A nanobody against a bacterial nucleotidyltransferase domain protein

The target is a bacterial polymerase beta nucleotidyltransferase domain-containing protein.

Target sequence: MLDLEPEHLEVIQRLLAVRLPAREVRAFGSRVRGRAKPTADLDLAVMGAEPIPDLVQAELRADFEESDLPFRVDLLAWQDAPAGLREIIAREGVAVQTDPAR

Starting nanobody sequence: QVQLVESGGGLVQAGGSLRLSCAASGFTFGIQWMAWYRQAPGKEREWVAAINVFSGATRYADSVKGRFTISRDNAKNTVYLQMNSLKPEDTAVYYCNVKVVTVDTGRQDYWGQGTQVTVSA

Predicted complex (target, then binder):
Amino acid sequence: MLDLEPEHLEVIQRLLAVRLPAREVRAFGSRVRGRAKPTADLDLAVMGAEPIPDLVQAELRADFEESDLPFRVDLLAWQDAPAGLREIIAREGVAVQTDPAR
Amino acid sequence: QVQLVESGGGLVQAGGSLRLSCAASGFTFGIQWMAWYRQAPGKEREWVAAINVFSGATRYADSVKGRFTISRDNAKNTVYLQMNSLKPEDTAVYYCNVKVVTVDTGRQDYWGQGTQVTVSA
Repeated sequence: MLDLEPEHLEVIQRLLAVRLPAREVRAFGSRVRGRAKPTADLDLAVMGAEPIPDLVQAELRADFEESDLPFRVDLLAWQDAPAGLREIIAREGVAVQTDPAR
Repeated sequence: QVQLVESGGGLVQAGGSLRLSCAASGFTFGIQWMAWYRQAPGKEREWVAAINVFSGATRYADSVKGRFTISRDNAKNTVYLQMNSLKPEDTAVYYCNVKVVTVDTGRQDYWGQGTQVTVSA
């Protein structure tokens, strides 16, 4: 369950599909736990052991900033998160983009 | 409701070709990945190929790279798997899959009934 408007999820999915088309991406934080403010940040984790290429990350961040989303999107590589947060994301994270092989 | 219907399977000699089709309904082609999986008798279902219906990006399992091509026709809500240079090892039931993500349900996987591909030596 995601605390997002469907049209906002569609924007996020389209931008991810252009820049990171094969990577599983999960939402976590307040938008997954409920009671997020309409302007609360959206926290996204790019799952897996592979790094996010620097150029791709920069372009995706710029795409989100240039979008009509009424909130900021924070993007991290799951493997770079502290172990406790990695476990939370793996357990409680909600997919916004899937890995096509999984 | 989401439905996937595979077709195009059959019996073919090694070295031959087949084209599988997967007609989708019950959702709007948007940003989903659609995929082909296969399952040989006594084995686990394995991923074969996928296409992002929005971007056209493709991915292939190593065992089929260079022989299989996945493509889409969004106007027909259909995904294809062109299988060339078929080997007896490609014998399996081939399944179409779509992964759909919504705010209410998160990820849901949908599967077709499968189509049999048999490659004789």

All structures and binding effects described here are computed predictions, not measurements.

The first trial makes p.Val103Thr in CDR3 (numbering is sequential along each chain), and the result is poorer predicted binding than that of the parent, here the starting nanobody. Binder Val103 forms a backbone hydrogen bond with target Leu2 and nestles against Leu2, Leu4, Pro6 and Leu9. Threonine keeps the bond but loses the packing against Leu2 and Pro6. Since the two side chains are similar in size, the hydroxyl probably suits this nonpolar patch less well than a methyl group.

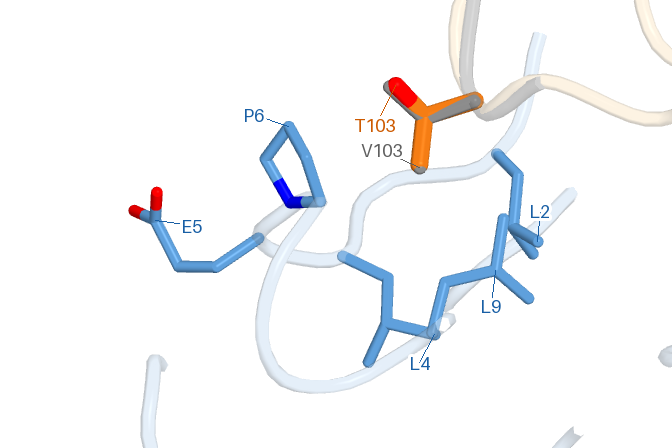
The p.Val103Thr site beside target Leu2, Leu4, Pro6 and Leu9, with the old side chain gray, the new one orange and target residues blue. Dashes in these pictures mark polar contacts in a single prediction; the description keeps to bonds found in a majority of the models.

The next replacement, p.Ala35Thr in CDR1, roughly matches the parent in predicted binding. Either side chain only grazes target Pro100, so the added atoms find no new contact. Alanine is retained.

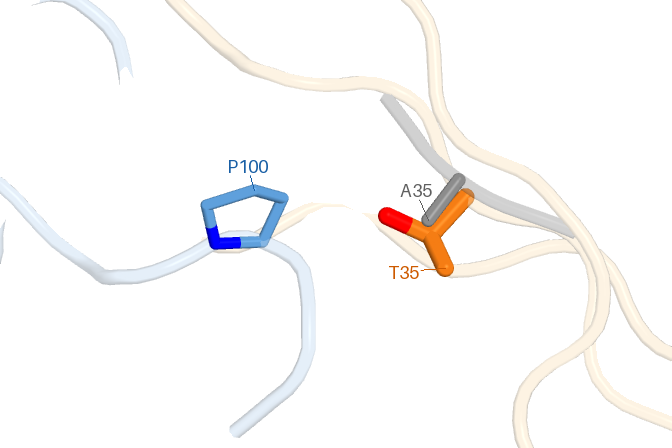
The p.Ala35Thr site with target Pro100.

The p.Trp33Phe/p.Asn52Trp/p.Val103Ile/p.Asp104Tyr variant shows far poorer predicted binding. In the parent, Trp33 hydrogen-bonds to the backbone of target Pro21 and lies against Pro21, Ala22 and Pro100. Phenylalanine lacks the ring NH for such a bond, but the variant cannot be placed reliably on the target, and no single replacement can be blamed.

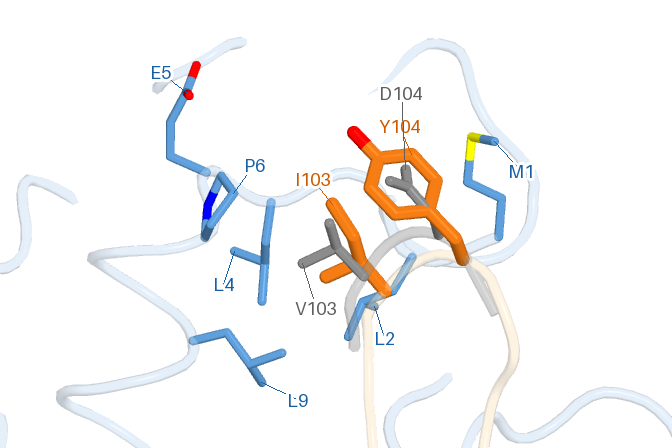
The p.Val103Ile/p.Asp104Tyr sites with target Met1, Leu2, Leu4, Pro6 and Leu9.

With p.Gly106Val in CDR3, the target is predicted to be engaged less well than by the parent. Glycine only brushes target Val94, whereas valine packs against it, so the contacts do not explain the loss. The loop may need a backbone shape that glycine adopts more easily.

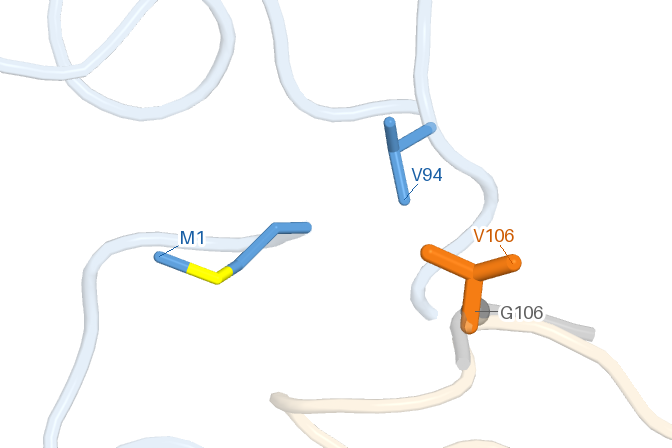
The p.Gly106Val site with target Met1 and Val94.

Compared with the parent, p.Trp33Met/p.Arg59Phe/p.Val101Thr/p.Thr105Val is predicted to reduce affinity greatly. No dependable model of the complex emerges. The set removes the indole of binder Trp33 and puts a hydroxyl where binder Val101 meets the nonpolar target Val96, and either change could contribute.

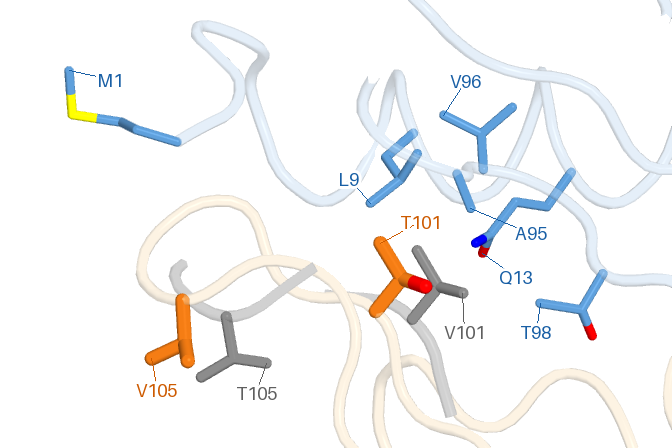
The p.Val101Thr/p.Thr105Val sites with target Met1, Gln13 and Val96.

Introduced into the parent, p.Ser55Asn/p.Val101Ala/p.Val103Ile/p.Gly106Leu severely impairs modelled binding. Alanine offers less surface to target Val96, isoleucine adds bulk at the leucine patch, and the loop again loses its glycine. With the variant's position uncertain, these remain possible causes only.

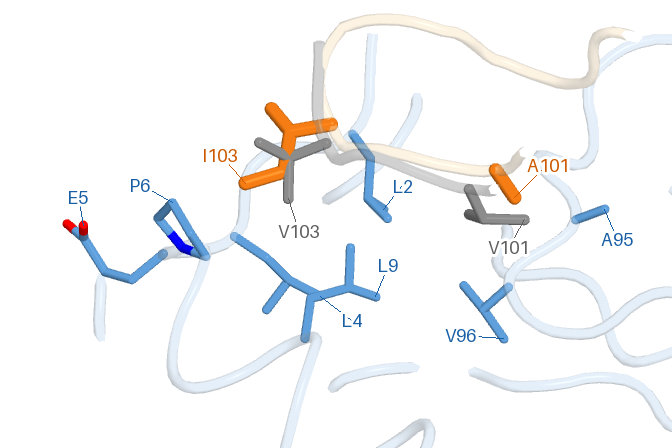
The p.Val101Ala/p.Val103Ile sites with target Leu2, Leu4, Leu9 and Val96.

For p.Trp33Asn/p.Phe54Trp/p.Lys99Trp/p.Arg107Asp, the verdict is much poorer predicted binding. The parent's Lys99 and Arg107 both rest on target Thr98 and hydrogen-bond to the backbone of Pro100 and Arg102, respectively, while its Phe54 touches target Val18. All three change along with Trp33, and no credible bound arrangement is found from which to separate the effects.

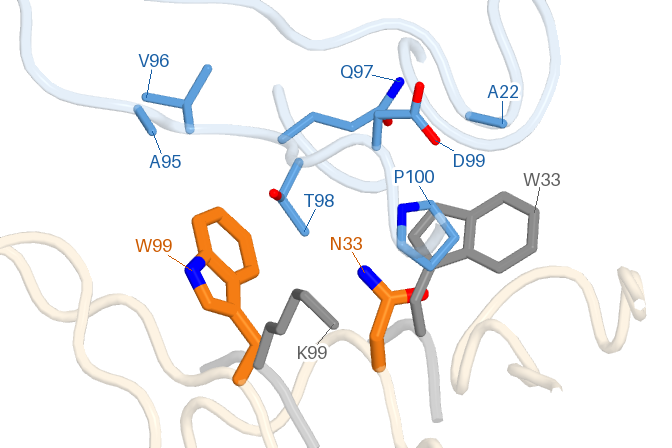
The p.Trp33Asn/p.Lys99Trp sites with target Ala22 and Ala95 through Pro100.

The set p.Lys99Ser/p.Thr102Val/p.Val103Ala/p.Asp104Ser falls far below the parent in computed binding. Its placement is unresolved. Binder positions 102 and 104 make only glancing contacts in the parent, so the shortening of Val103 or Lys99 is a more obvious suspect, although neither is isolated here.

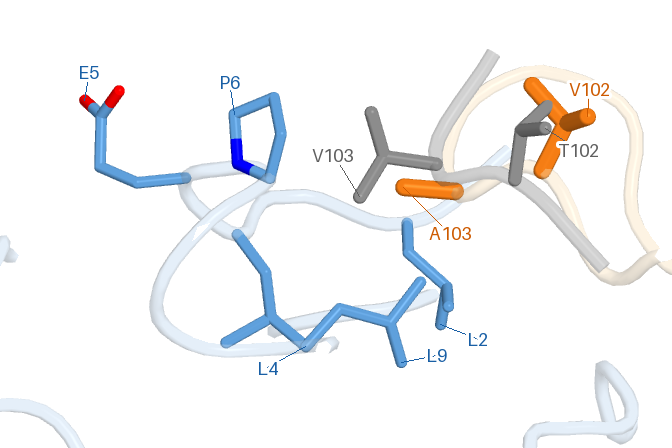
The p.Thr102Val/p.Val103Ala sites, overlaid on the parent's pose, with target Leu2, Leu4, Pro6 and Leu9.

The p.Asn52Ile/p.Arg59Val/p.Val101Asn/p.Val103Tyr variant shows much weaker predicted binding. Both nonpolar CDR3 contacts are altered, one valine becoming a polar amide and the other a large phenol. Either could fit its hydrophobic site poorly, but the modelled complex is too uncertain to tell.

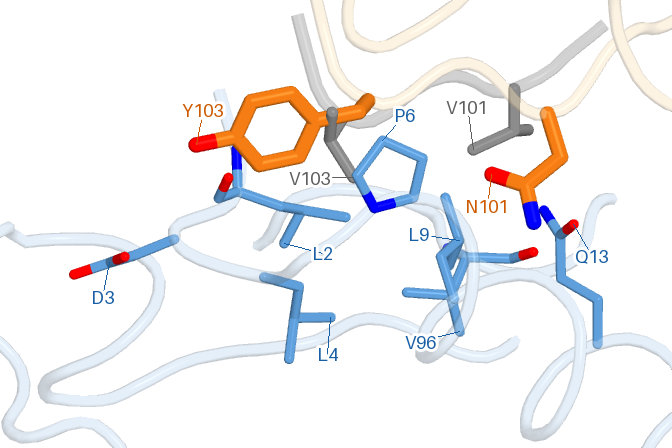
The p.Val101Asn/p.Val103Tyr sites, overlaid on the parent's pose, with target Leu2, Leu9, Gln13 and Val96.

With p.Phe54Tyr/p.Asp104Asn/p.Arg107Ser/p.Asp109Glu in place, the target is predicted to be engaged better than by the parent, and this variant becomes the new parent. Where binder Phe54 touched target Val18, Tyr54 lies along Glu10, Gln13 and Arg14 of the helix and hydrogen-bonds to Gln13. A ring bearing a hydroxyl plausibly suits these long polar side chains. Binder Ser107 gives up the arginine's bond to target Arg102, which binder Glu109 now just reaches, and position 104 still only skims target Met1.

Contacts also shift in CDR1. Binder Ile31 leaves target Gln13 and Arg14, and binder Trp33 leaves Ala22. Binder Gln32 gains packing on target Gln97 and hydrogen bonds to the backbone of Val96 and Thr98. The credit belongs to the four replacements together.

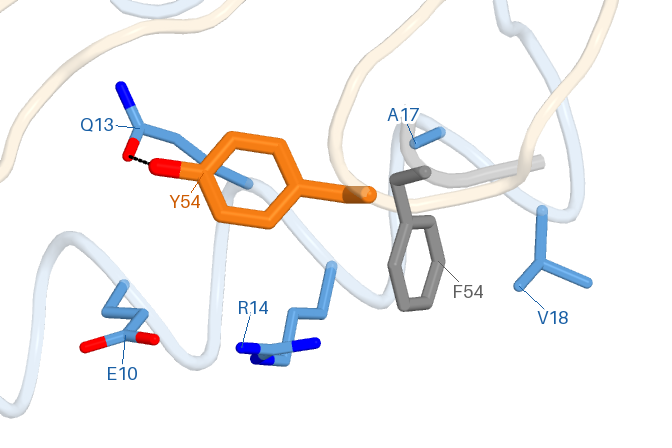
The p.Phe54Tyr site with target Glu10, Gln13, Arg14 and Val18.

Against this new parent, p.Gln32His/p.Trp33Phe/p.Arg59Ile/p.Lys99His is predicted to reduce affinity sharply. The parent's Gln32 and Trp33 now both hydrogen-bond to the backbone of target Thr98. Histidine may not reproduce the reach of the amide, and phenylalanine has no side-chain donor, although the variant yields no trustworthy structure to check this.

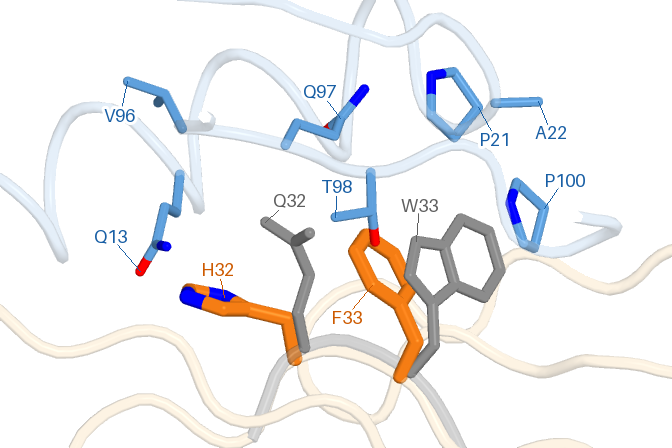
The p.Gln32His/p.Trp33Phe sites, overlaid on the parent's pose, with target Pro21, Val96, Gln97, Thr98 and Pro100.

Swapped into the parent, p.Asn52Tyr in CDR2 greatly impairs predicted binding. Tyrosine presses on target Ala17 and Pro21, which asparagine only approached, and the starting contacts of binder position 31 with target Gln13, 54 with Val18 and 99 with Thr98 return. However, binder Gln32 loses its packing on target Gln97 and its bonds to the Val96 and Thr98 backbone. The larger ring seems to shift the binder, gaining local packing at the cost of a more valuable polar anchor.

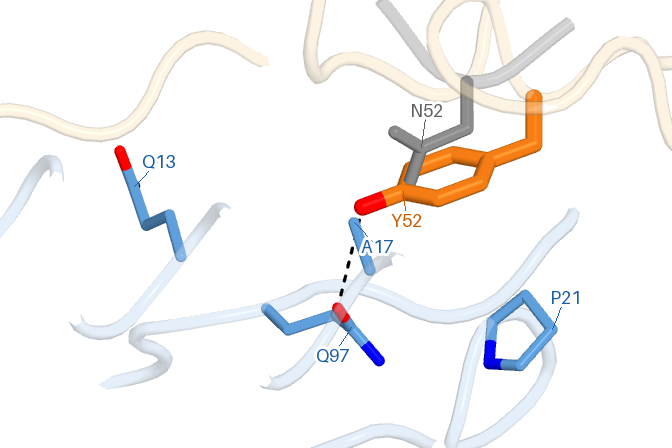
The p.Asn52Tyr site with target Gln13, Ala17, Pro21 and Gln97.

The outcome of p.Lys99Gly in CDR3 is improved predicted binding, and the replacement is carried forward. The lysine lay against target Pro100, whereas glycine makes no lasting contact. The gains appear elsewhere: binder Arg59 forms a salt bridge with target Asp99, binder Glu109 forms another with target Arg102, and binder Trp33 adds a hydrogen bond to target Thr98. Binder Gln32 loses its bond to the Thr98 side chain, and Trp33 its packing on target Pro21. Removing the lysine may let the target's C-terminal tail settle more favorably. Serine also shortened this position, but its companion replacements obscure its effect.

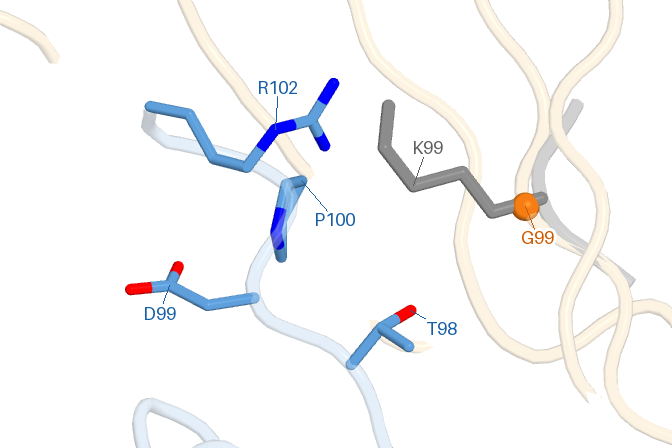
The p.Lys99Gly site with target Thr98, Asp99, Pro100 and Arg102.

The set p.Gln32Ser/p.Trp33His/p.Val103His/p.Gly106Arg trails the updated parent by a wide margin in predicted binding. It shortens both CDR1 side chains that bond to target Thr98, brings a polar ring to the leucine patch and replaces Gly106 in the loop. The variant has no convincing docked position, so the share of each is unknown.

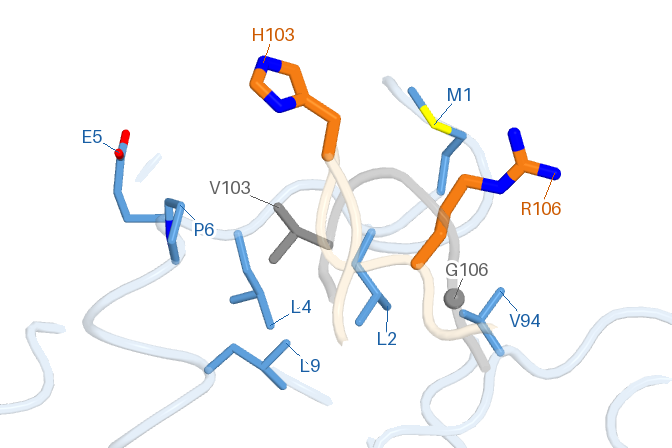
The p.Val103His/p.Gly106Arg sites, overlaid on the parent's pose, with target Met1, Leu2, Leu9 and Val94.

The p.Asn104Ser variant shows essentially unchanged predicted binding, and the parent keeps asparagine. Like aspartate and asparagine before it, serine makes only slight contact with target Met1, which suggests a tolerant position at the rim of the interface.

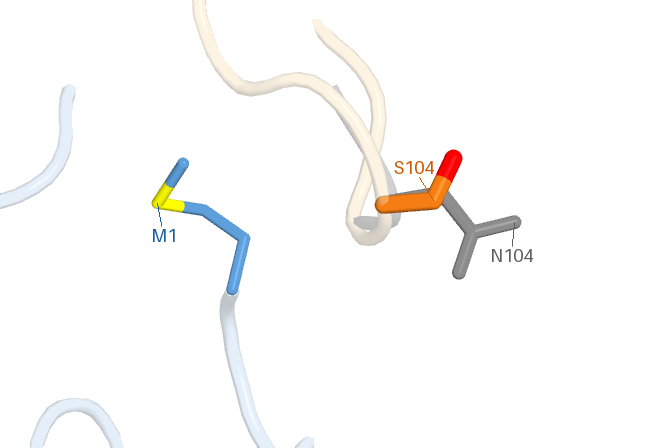
The p.Asn104Ser site with target Met1.

With p.Val103Phe in place, the target is expected to be held less well than by the parent. The backbone bond to target Leu2 survives, but the ring packs only against Pro6, losing Leu2, Leu4 and Leu9. Taken with the threonine trial, this suggests that the patch selects for compact shape as well as nonpolar character.

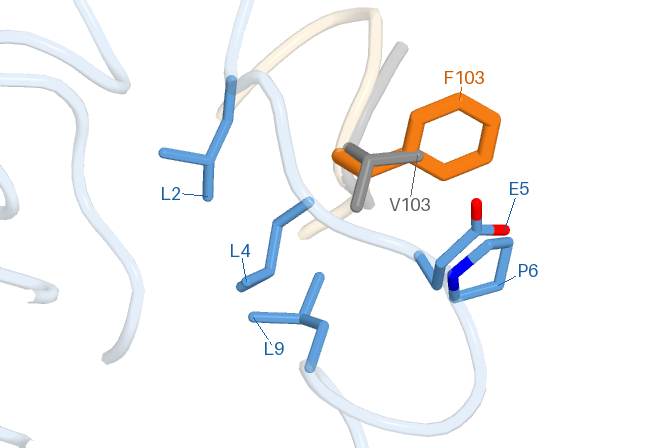
The p.Val103Phe site with target Leu2, Leu4, Pro6 and Leu9.

Relative to the parent, p.Ala50Phe in CDR2 is predicted to lower affinity greatly. Both side chains sit against target Pro100, but with phenylalanine the binder's framework Tyr37 loses its hydrogen bond to the backbone of target Arg102. The ring probably displaces the tail from a space that a methyl group leaves open.

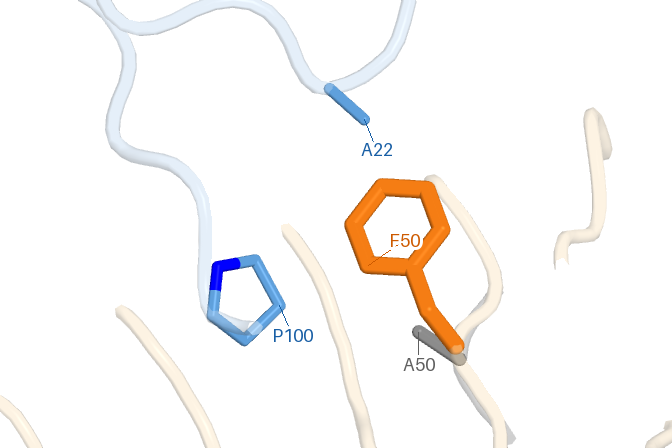
The p.Ala50Phe site with target Ala22 and Pro100.

Placed in the parent, p.Val101Tyr severely impairs computed binding. Binder Val101 rests on target Val96 while its backbone hydrogen-bonds to target Gln13, linking a strand to the helix. No reliable complex is obtained with tyrosine, which may be too large for this junction.

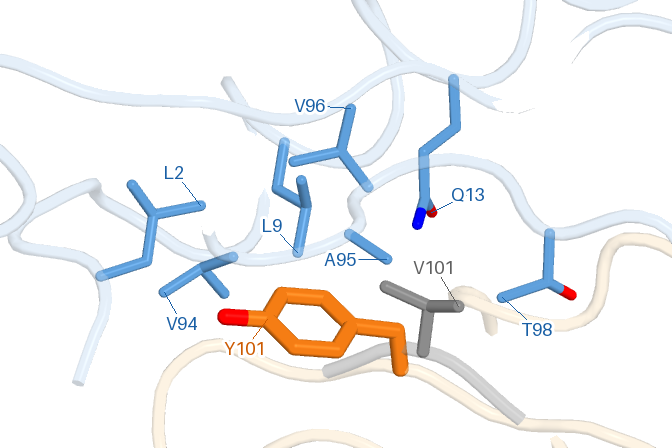
The p.Val101Tyr site with target Leu9, Gln13, Val94 and Val96.

The best design overall carries p.Phe54Tyr/p.Lys99Gly/p.Asp104Asn/p.Arg107Ser/p.Asp109Glu. It is predicted to bind far better than the starting nanobody, and its interface is modelled with confidence.

Final nanobody sequence: QVQLVESGGGLVQAGGSLRLSCAASGFTFGIQWMAWYRQAPGKEREWVAAINVYSGATRYADSVKGRFTISRDNAKNTVYLQMNSLKPEDTAVYYCNVGVVTVNTGSQEYWGQGTQVTVSA

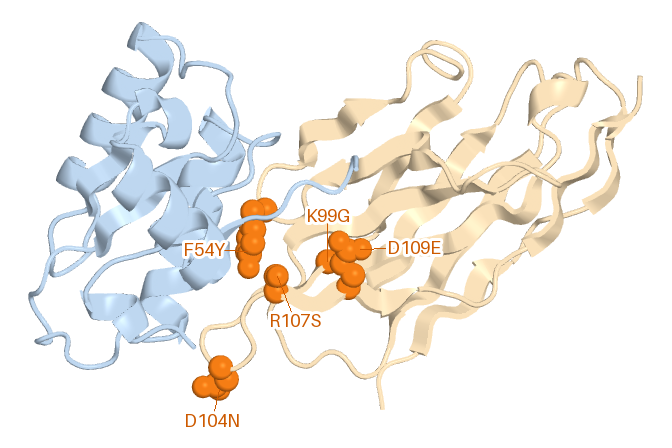
The whole final complex, with the target pale blue, the binder pale orange and side chains that differ from the start as orange spheres.

The predictions favor a binder that meets the target's nonpolar surfaces with compact aliphatic side chains: Val103 on the patch formed by target Leu2, Leu4, Pro6 and Leu9, and Val101 on target Val96. Along the target helix they favor binder Tyr54, which both packs and hydrogen-bonds, although its benefit is seen only within a set. Nearby, the modest side chains of binder Asn52, Ser55 and Ala57 fit against target Ala17 and Pro21.

Along the target's last strand and tail, the predictions favor hydrogen bonds to the backbone, supplied by binder Gln32, Trp33 and Tyr37, with binder Trp47 against target Ala101. Complementary charges complete this grip, binder Arg59 facing target Asp99 and binder Glu109 facing target Arg102. Alanine at binder position 50 and glycine at 99 appear to leave the tail the room it needs.

The predictions tolerate the small changes tried at binder positions 35 and 104. They disfavor the aromatic rings tried at 50, 52, 101 and 103, threonine at 103, and valine in place of Gly106. Added packing is best avoided where it costs hydrogen bonds to the target's backbone.